# Varying a minibinder against a YlxR domain-containing protein

The target is a YlxR domain-containing protein from unclassified Candidatus Epulonipiscium.

Target sequence: MKDKQELIRVVRSNMGTVSIDFTGKSPGRGAYICNNLDCLQRAIKTRGLERSFKTAVPKCIYEELLRQGSV

Starting binder, a 92-residue minibinder: MSEEERRRREFISLLIRMISEVESVLLHSSGSDEEIGERLRSLMREYMEEFMSMGVSEEDALMFAEMMETMSDIAEEEYGIEMDIPVGIPYQ

Predicted complex (target, then binder):
Amino acid sequence: MKDKQELIRVVRSNMGTVSIDFTGKSPGRGAYICNNLDCLQRAIKTRGLERSFKTAVPKCIYEELLRQGSV
Amino acid sequence: MSEEERRRREFISLLIRMISEVESVLLHSSGSDEEIGERLRSLMREYMEEFMSMGVSEEDALMFAEMMETMSDIAEEEYGIEMDIPVGIPYQ
Repeated sequence: MKDKQELIRVVRSNMGTVSIDFTGKSPGRGAYICNNLDCLQRAIKTRGLERSFKTAVPKCIYEELLRQGSV
Repeated sequence: MSEEERRRREFISLLIRMISEVESVLLHSSGSDEEIGERLRSLMREYMEEFMSMGVSEEDALMFAEMMETMSDIAEEEYGIEMDIPVGIPYQ
């Protein structure tokens, strides 16, 4: 872990599965969120992931995103 | 010209460059939909990093996100290409 970027990519696969993409290379529709609590909370509040993916996003994805921002 | 006006002009210039480059990739790239999508992902990450460095206002950040959603819808509907979008970016 260096001082590179601070973006988290969440991806919806063509099968509709939502997951956090730690590689940055997973195929599918992606959404970028700045990795800090303010950005994560704004993305959750606006329902940006659901709007962008046009599908429900599992709570475990939100829980994992918040865990990423707290470490 | 005020600092705020200059910053907004730089932001608009960056948006125009991004839109032009995305359009160029969609119109001129040869390759599979996956290869084109990968190129767009790389571009979007670079533009996201640039926007994060600018310290834009909340209004500009929301406009950027809305424009990217529109472009993503167009890319999918007209070209069948999935592209990444910003969902949570910082602002001042």

All structures and binding outcomes here are computed predictions, with no measurements behind them.

## 1. R41Q/E69W

The starting design is the first reference. Its R41, in helix 2, lies near the like-charged target R9, while E69, in helix 3, forms a salt bridge with target R51. Is R41Q/E69W favourable or unfavourable for binding?

Unfavourable, by prediction. The variant cannot be placed reliably on the target. Glutamine should ease the charge repulsion, so the bulky tryptophan may be the problem, but neither change is tested alone.

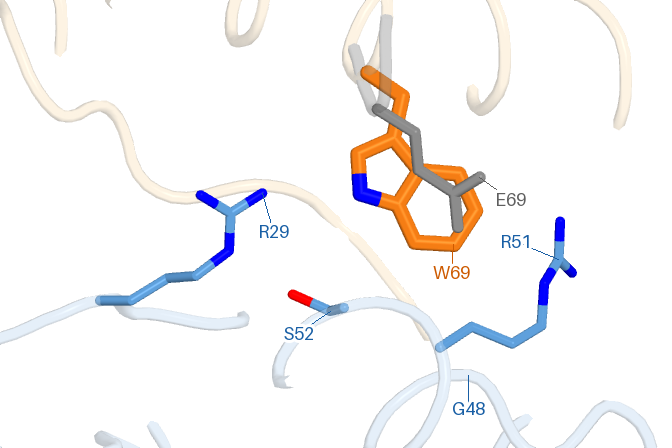
E69W beside target R29, G48, R51 and S52, with the old side chain gray, the new one orange and target residues blue. Each close-up shows one of several predicted models, with close polar atoms joined by dashes; the text counts only contacts that most of the models share.

## 2. S72A/E82D

Binder S72, in helix 3, hydrogen-bonds to target R29. Loop residue E82 rests against target G28 and hydrogen-bonds to the R29 backbone. Would S72A/E82D hurt the binder's grip?

No, it is predicted to improve it, and this variant becomes the reference. A72 only grazes R29, while D82 lies against both G28 and R29. Binder E49 also gains a salt bridge with target K4. The shorter acid may fit this spot more snugly, though either change could be responsible.

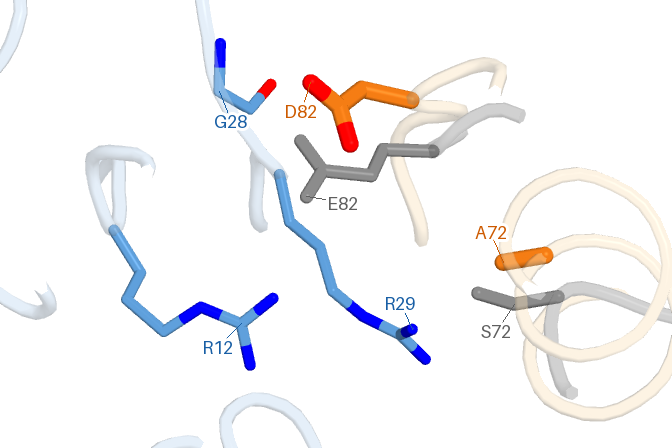
E82D and S72A with target R12, G28 and R29.

## 3. D73S/I85L

Binder D73, in helix 3, forms salt bridges with target R29 and K54. Loop residue I85 pairs its backbone with target G30 and Y32 and leans on target S52. Does D73S/I85L weaken binding?

Yes, in the model it does. S73 makes no lasting contact, and L85 keeps the backbone pairing but leaves S52. Losing an acid beside basic residues and reshaping the loop's packing could both contribute.

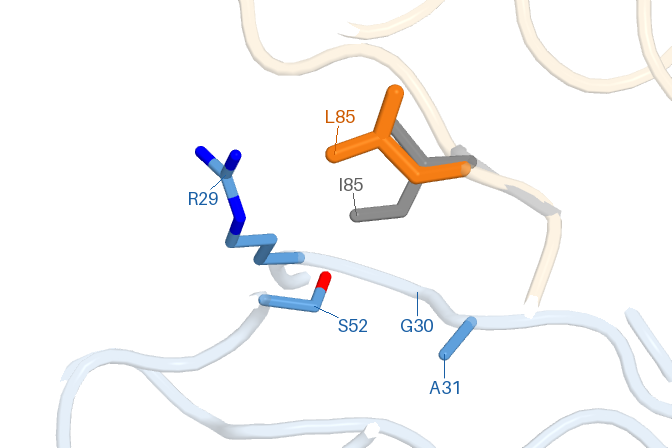
I85L with target R29, G30, A31 and S52.

## 4. E69F/D73F

In helix 3, binder E69 pairs with target R51, and D73 with target R29 and K54. How does E69F/D73F compare with the reference in affinity?

Its predicted affinity falls far short, and no dependable bound arrangement emerges. Rigid, nonpolar rings are probably poor partners for this charged patch.

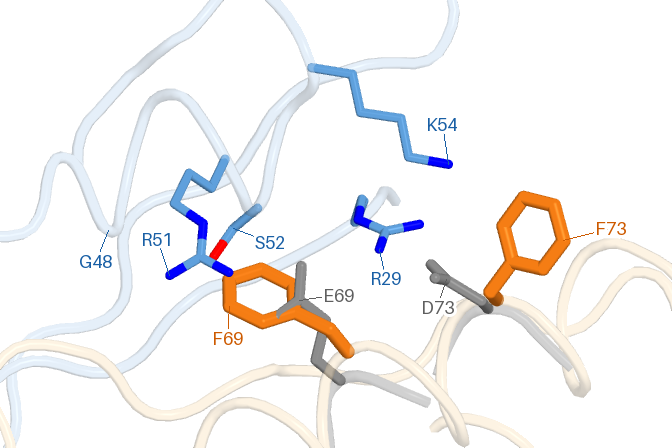
E69F and D73F with target R29, G48, R51, S52 and K54.

## 5. E69D/E76V

Binder E69 makes its salt bridge with target R51, and E76, further along helix 3, reaches target R12 and R29. Is E69D/E76V favourable or unfavourable for binding?

It is computed to be unfavourable. D69 retains the bridge, but V76 merely brushes R29, and binder G88 loses its backbone bonds to target Y32 and C34. The missing charge at 76 may contribute, although the contacts do not single out a cause.

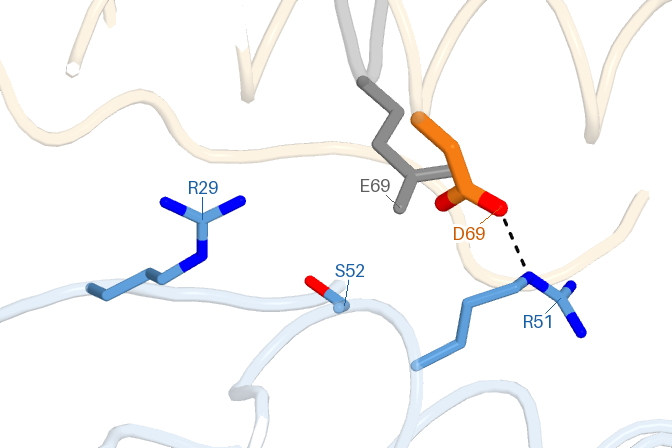
E69D with target R29, R51 and S52.

## 6. Y91D

Binder Y91, near the end of the C-terminal loop, lies against target R42. Would Y91D hurt the binder's grip?

Yes, it is expected to weaken binding. D91 stays against R42 and adds a salt bridge, but binder G88 loses its backbone bond to target Y32, and binder E49 its bridge to target K4. An ion pair at the chain's end may be worth less than a broad ring against arginine.

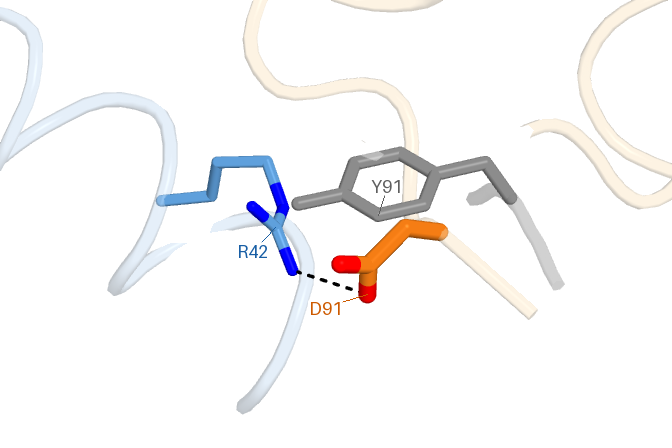
Y91D with target R42.

## 7. M52N/Y91F

Binder M52, in helix 2, touches target Q5 and L7, while Y91 rests on target R42. Does M52N/Y91F weaken binding?

Yes, according to the prediction. F91 still lies against R42 and adds a backbone hydrogen bond to it, whereas N52 has no persistent contact. Short, polar asparagine probably covers L7 poorly, though the loss of tyrosine's hydroxyl may matter too.

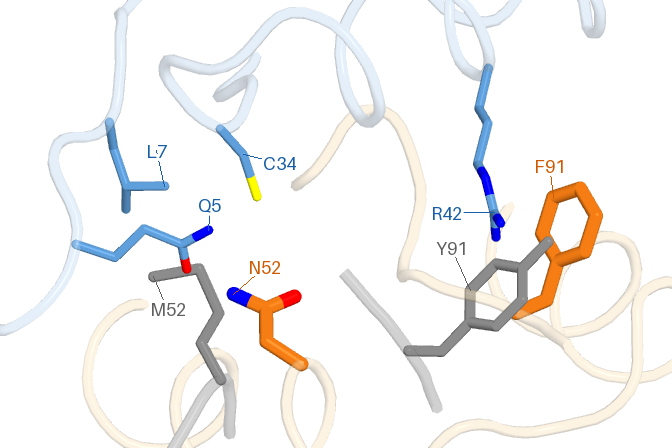
M52N and Y91F with target Q5, L7, C34 and R42.

## 8. V87W/P90I

In the binder's loop, V87 nestles among target A31, I33, G48 and L49 and pairs its backbone with target Y32. P90 sits against target C34 and C39. How does V87W/P90I compare with the reference?

Modelled binding is far weaker, with no trustworthy placement on the target. Tryptophan is probably too large for valine's hollow, and replacing proline may also loosen the loop.

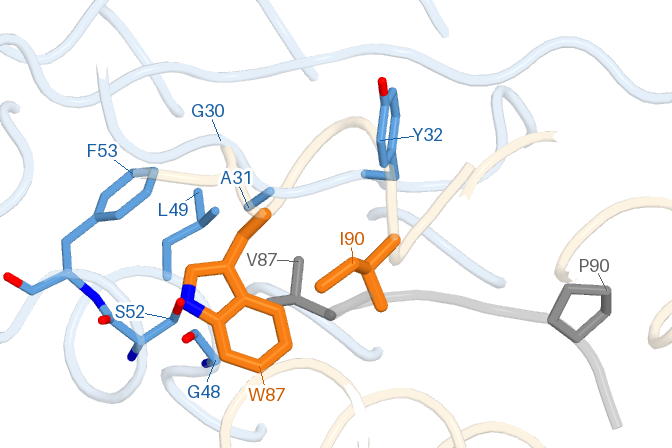
V87W and P90I, overlaid on the earlier design's pose, with target A31, Y32, G48, L49 and F53.

## 9. D73E/E76Y

Binder D73 forms salt bridges with target R29 and K54, and E76 with target R12 and R29. Is D73E/E76Y favourable or unfavourable for binding?

Neither; it looks neutral in the prediction, and the reference stays. E73 only skims R29 and K54, and Y76 hardly meets R29. Binder E49 gains contact with target L7, and binder M52 with target C34, which may compensate. These salt bridges appear not to be indispensable.

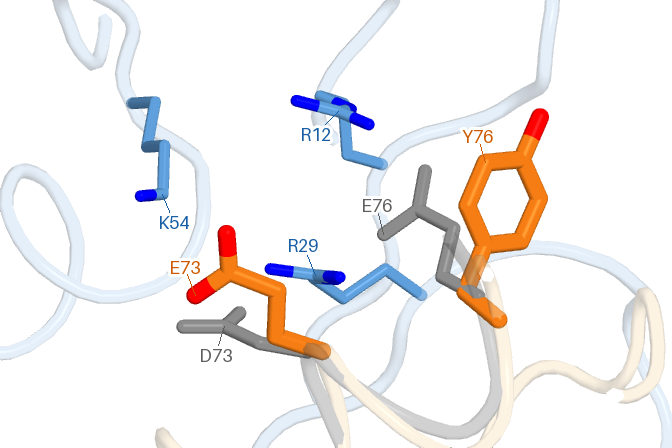
D73E and E76Y with target R12, R29 and K54.

## 10. R41E/G88N

Binder R41 sits near the positive target R9, and loop residue G88 pairs its backbone with target Y32 and C34. Would R41E/G88N hurt the binder's grip?

Yes, predicted binding weakens, and the bound position becomes uncertain. Glutamate ought to complement R9, so asparagine may be too large or polar for position 88. The paired changes leave this unresolved.

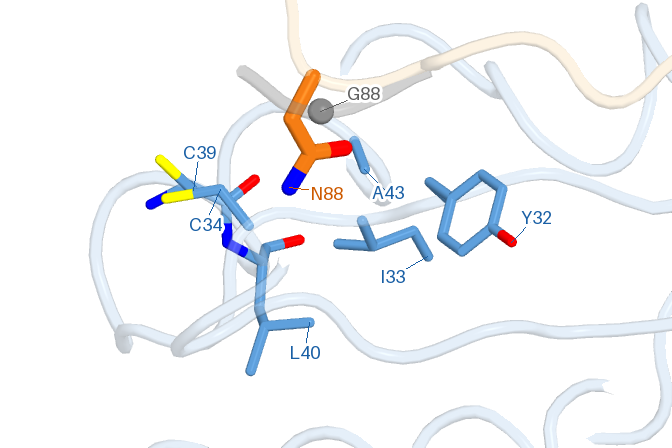
G88N with target Y32, I33, C34, C39, L40 and A43.

## 11. R41G/D84E

Binder R41 lies close to target R9. Loop residue D84 forms a salt bridge with that arginine, and both touches and hydrogen-bonds to target Y32 and the G30 backbone. Does R41G/D84E weaken binding?

Yes, in the calculation it does, and the model settles on no reliable complex. Glutamate's extra length may upset a network fitted to aspartate, while glycine may destabilize helix 2.

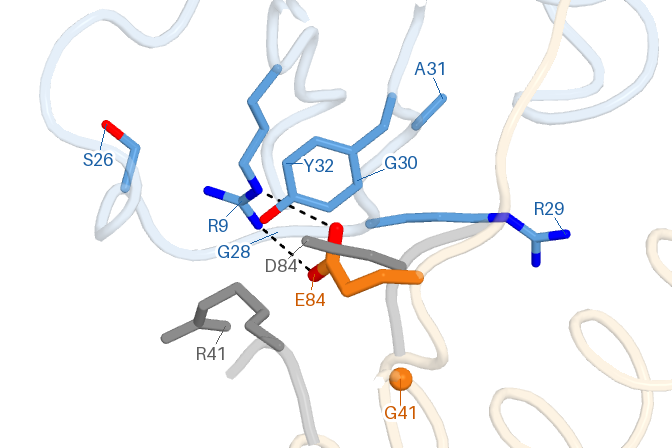
D84E and R41G with target R9, G28, R29, G30 and Y32.

## 12. M52Y/E69K

Binder M52 rests on target Q5 and L7, and E69 pairs with target R51. How does M52Y/E69K compare with the reference in affinity?

It is predicted to fall far below it, and where it would sit is unclear. Tyrosine may fit less easily than flexible methionine, and lysine gives up the salt bridge, perhaps with nothing in return. Their effects cannot be separated.

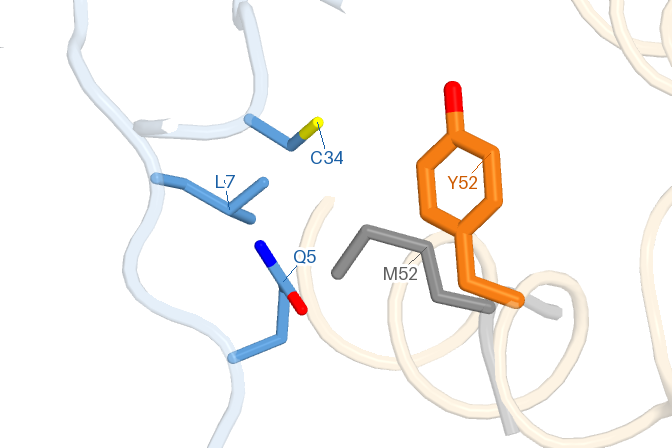
M52Y, overlaid on the earlier design's pose, with target Q5, L7 and C34.

## 13. P86Q/I89H

In the binder's loop, P86 lightly touches target Y32, and the backbone of I89 hydrogen-bonds to target R42. Is P86Q/I89H favourable or unfavourable for binding?

Strongly unfavourable, the model suggests, and it finds no convincing docked structure. Such sparse contacts do not explain the drop. These residues may instead help shape the loop for pairing with the target's strand.

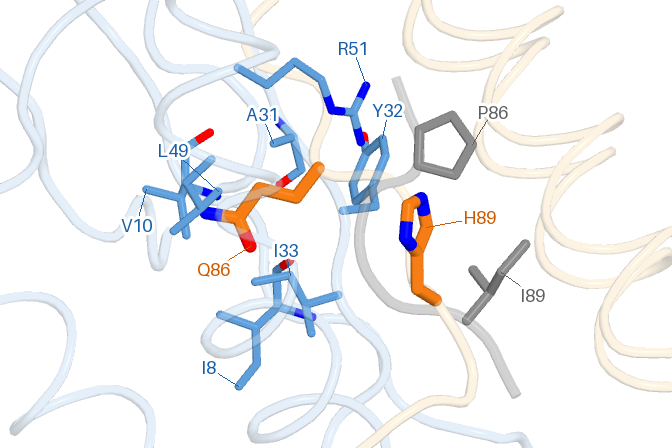
I89H and P86Q, overlaid on the earlier design's pose, with target A31, Y32, I33, L49 and R51.

## 14. G88A

Binder G88 has no side chain and holds target Y32 and C34 through backbone hydrogen bonds. Would G88A hurt the binder's grip?

No, predicted binding improves greatly, and this variant becomes the reference. A88 keeps the backbone bonds and now also fits against target I33 and C39. Its methyl group probably fills a small nonpolar gap, and may stiffen the loop. As the only change, it accounts for the gain.

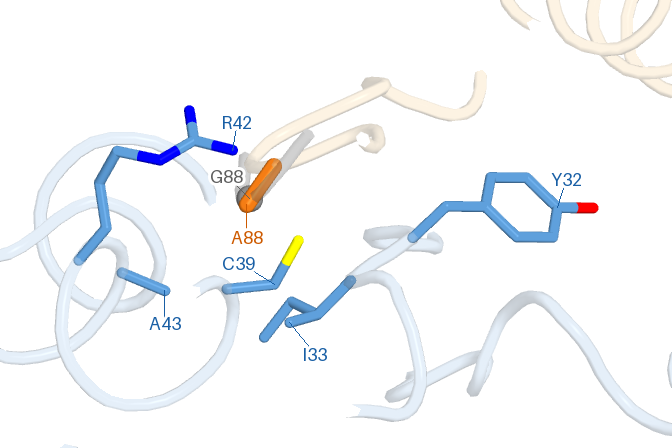
G88A with target Y32, I33, C39, R42 and A43.

## 15. E69R/E78N

Binder E69 lies against target R51 and forms a salt bridge with it. E78, also in helix 3, makes no stable target contact. Does E69R/E78N weaken binding?

No, it is predicted to strengthen it, giving a new reference. R69 lies against R51 despite their like charges and hydrogen-bonds to target S52, while binder E66 takes over the bridge to R51. N78 stays clear of the target.

Arginine's flat, hydrogen-bonding tip may offer something lysine lacks, with E66 offsetting the charge. However, the lysine variant also carried M52Y, and a contribution from E78N cannot be excluded here.

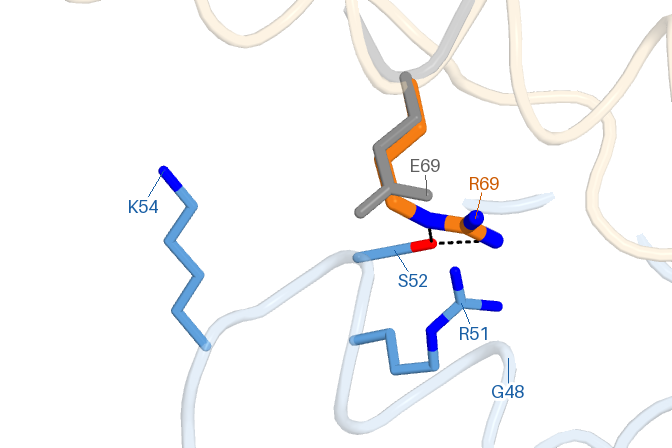
E69R with target G48, R51, S52 and K54.

## 16. D82K/I89L

In the binder's loop, D82 rests against target G28 and R29, and I89 now just grazes target C34 and C39. How does D82K/I89L compare with the reference?

Its computed affinity is much lower, and no bound structure is well supported. Lysine beside R29 probably brings repulsion, while leucine's different branching may disturb the loop.

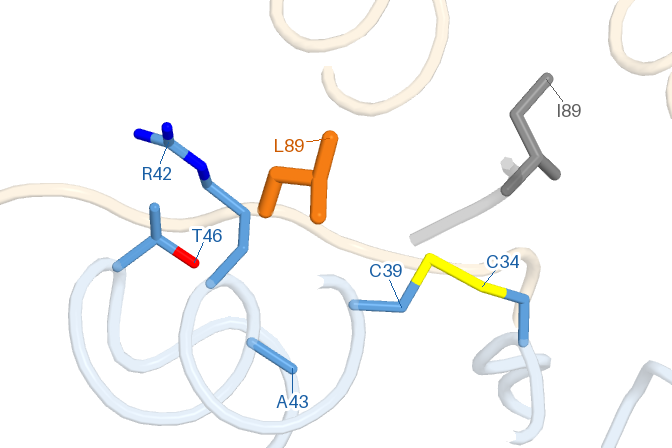
I89L, overlaid on the earlier design's pose, with target C34, C39, R42, A43 and T46.

## What does this target want from a binder?

The best design is variant 15, which carries E69R, S72A, E78N, E82D and G88A. It has a confidently modelled interface and is predicted to bind far better than the start.

Final binder sequence: MSEEERRRREFISLLIRMISEVESVLLHSSGSDEEIGERLRSLMREYMEEFMSMGVSEEDALMFAEMMRTMADIAEENYGIDMDIPVAIPYQ

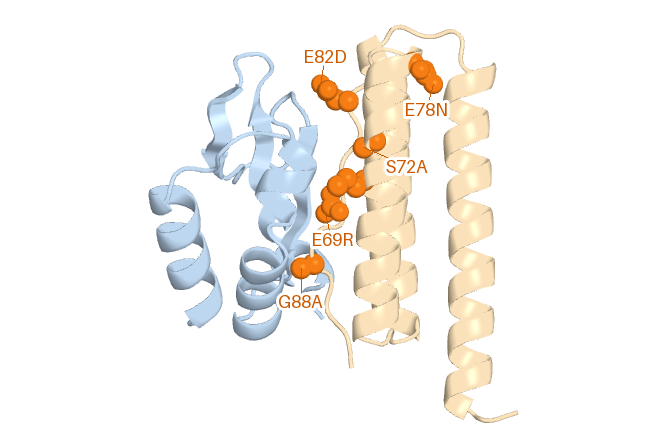
The whole final complex, with the target pale blue, the binder pale orange and side chains that differ from the start as orange spheres.

The predictions favor a binder loop whose backbone, at 85, 87 and 88, pairs with the target strand from G30 to C34. The clearest preference is alanine at 88, against target I33 and C39. Around it, the best design keeps a compact valine at 87, aspartate at 84 for target R9 and Y32, isoleucines at 85 and 89, prolines at 86 and 90, and tyrosine at 91.

On the helices, binder methionines 44, 48 and 52 cover target Y32 and L7. Binder D73, E76 and D82 face the basic patch around target R29, though 73 and 76 allow some variation. Binder R69 reaches target S52, with E66 balancing target R51.

The predictions disfavor aspartate at 91 and variants with aromatic rings at 69, 73 or 87, asparagine or tyrosine at 52, asparagine at 88, glutamate at 84, or lysine at 69 or 82. Apart from Y91D, these come from paired changes, so individual blame is uncertain. Overall, close fit along the target's strand appears to matter more than adding salt bridges.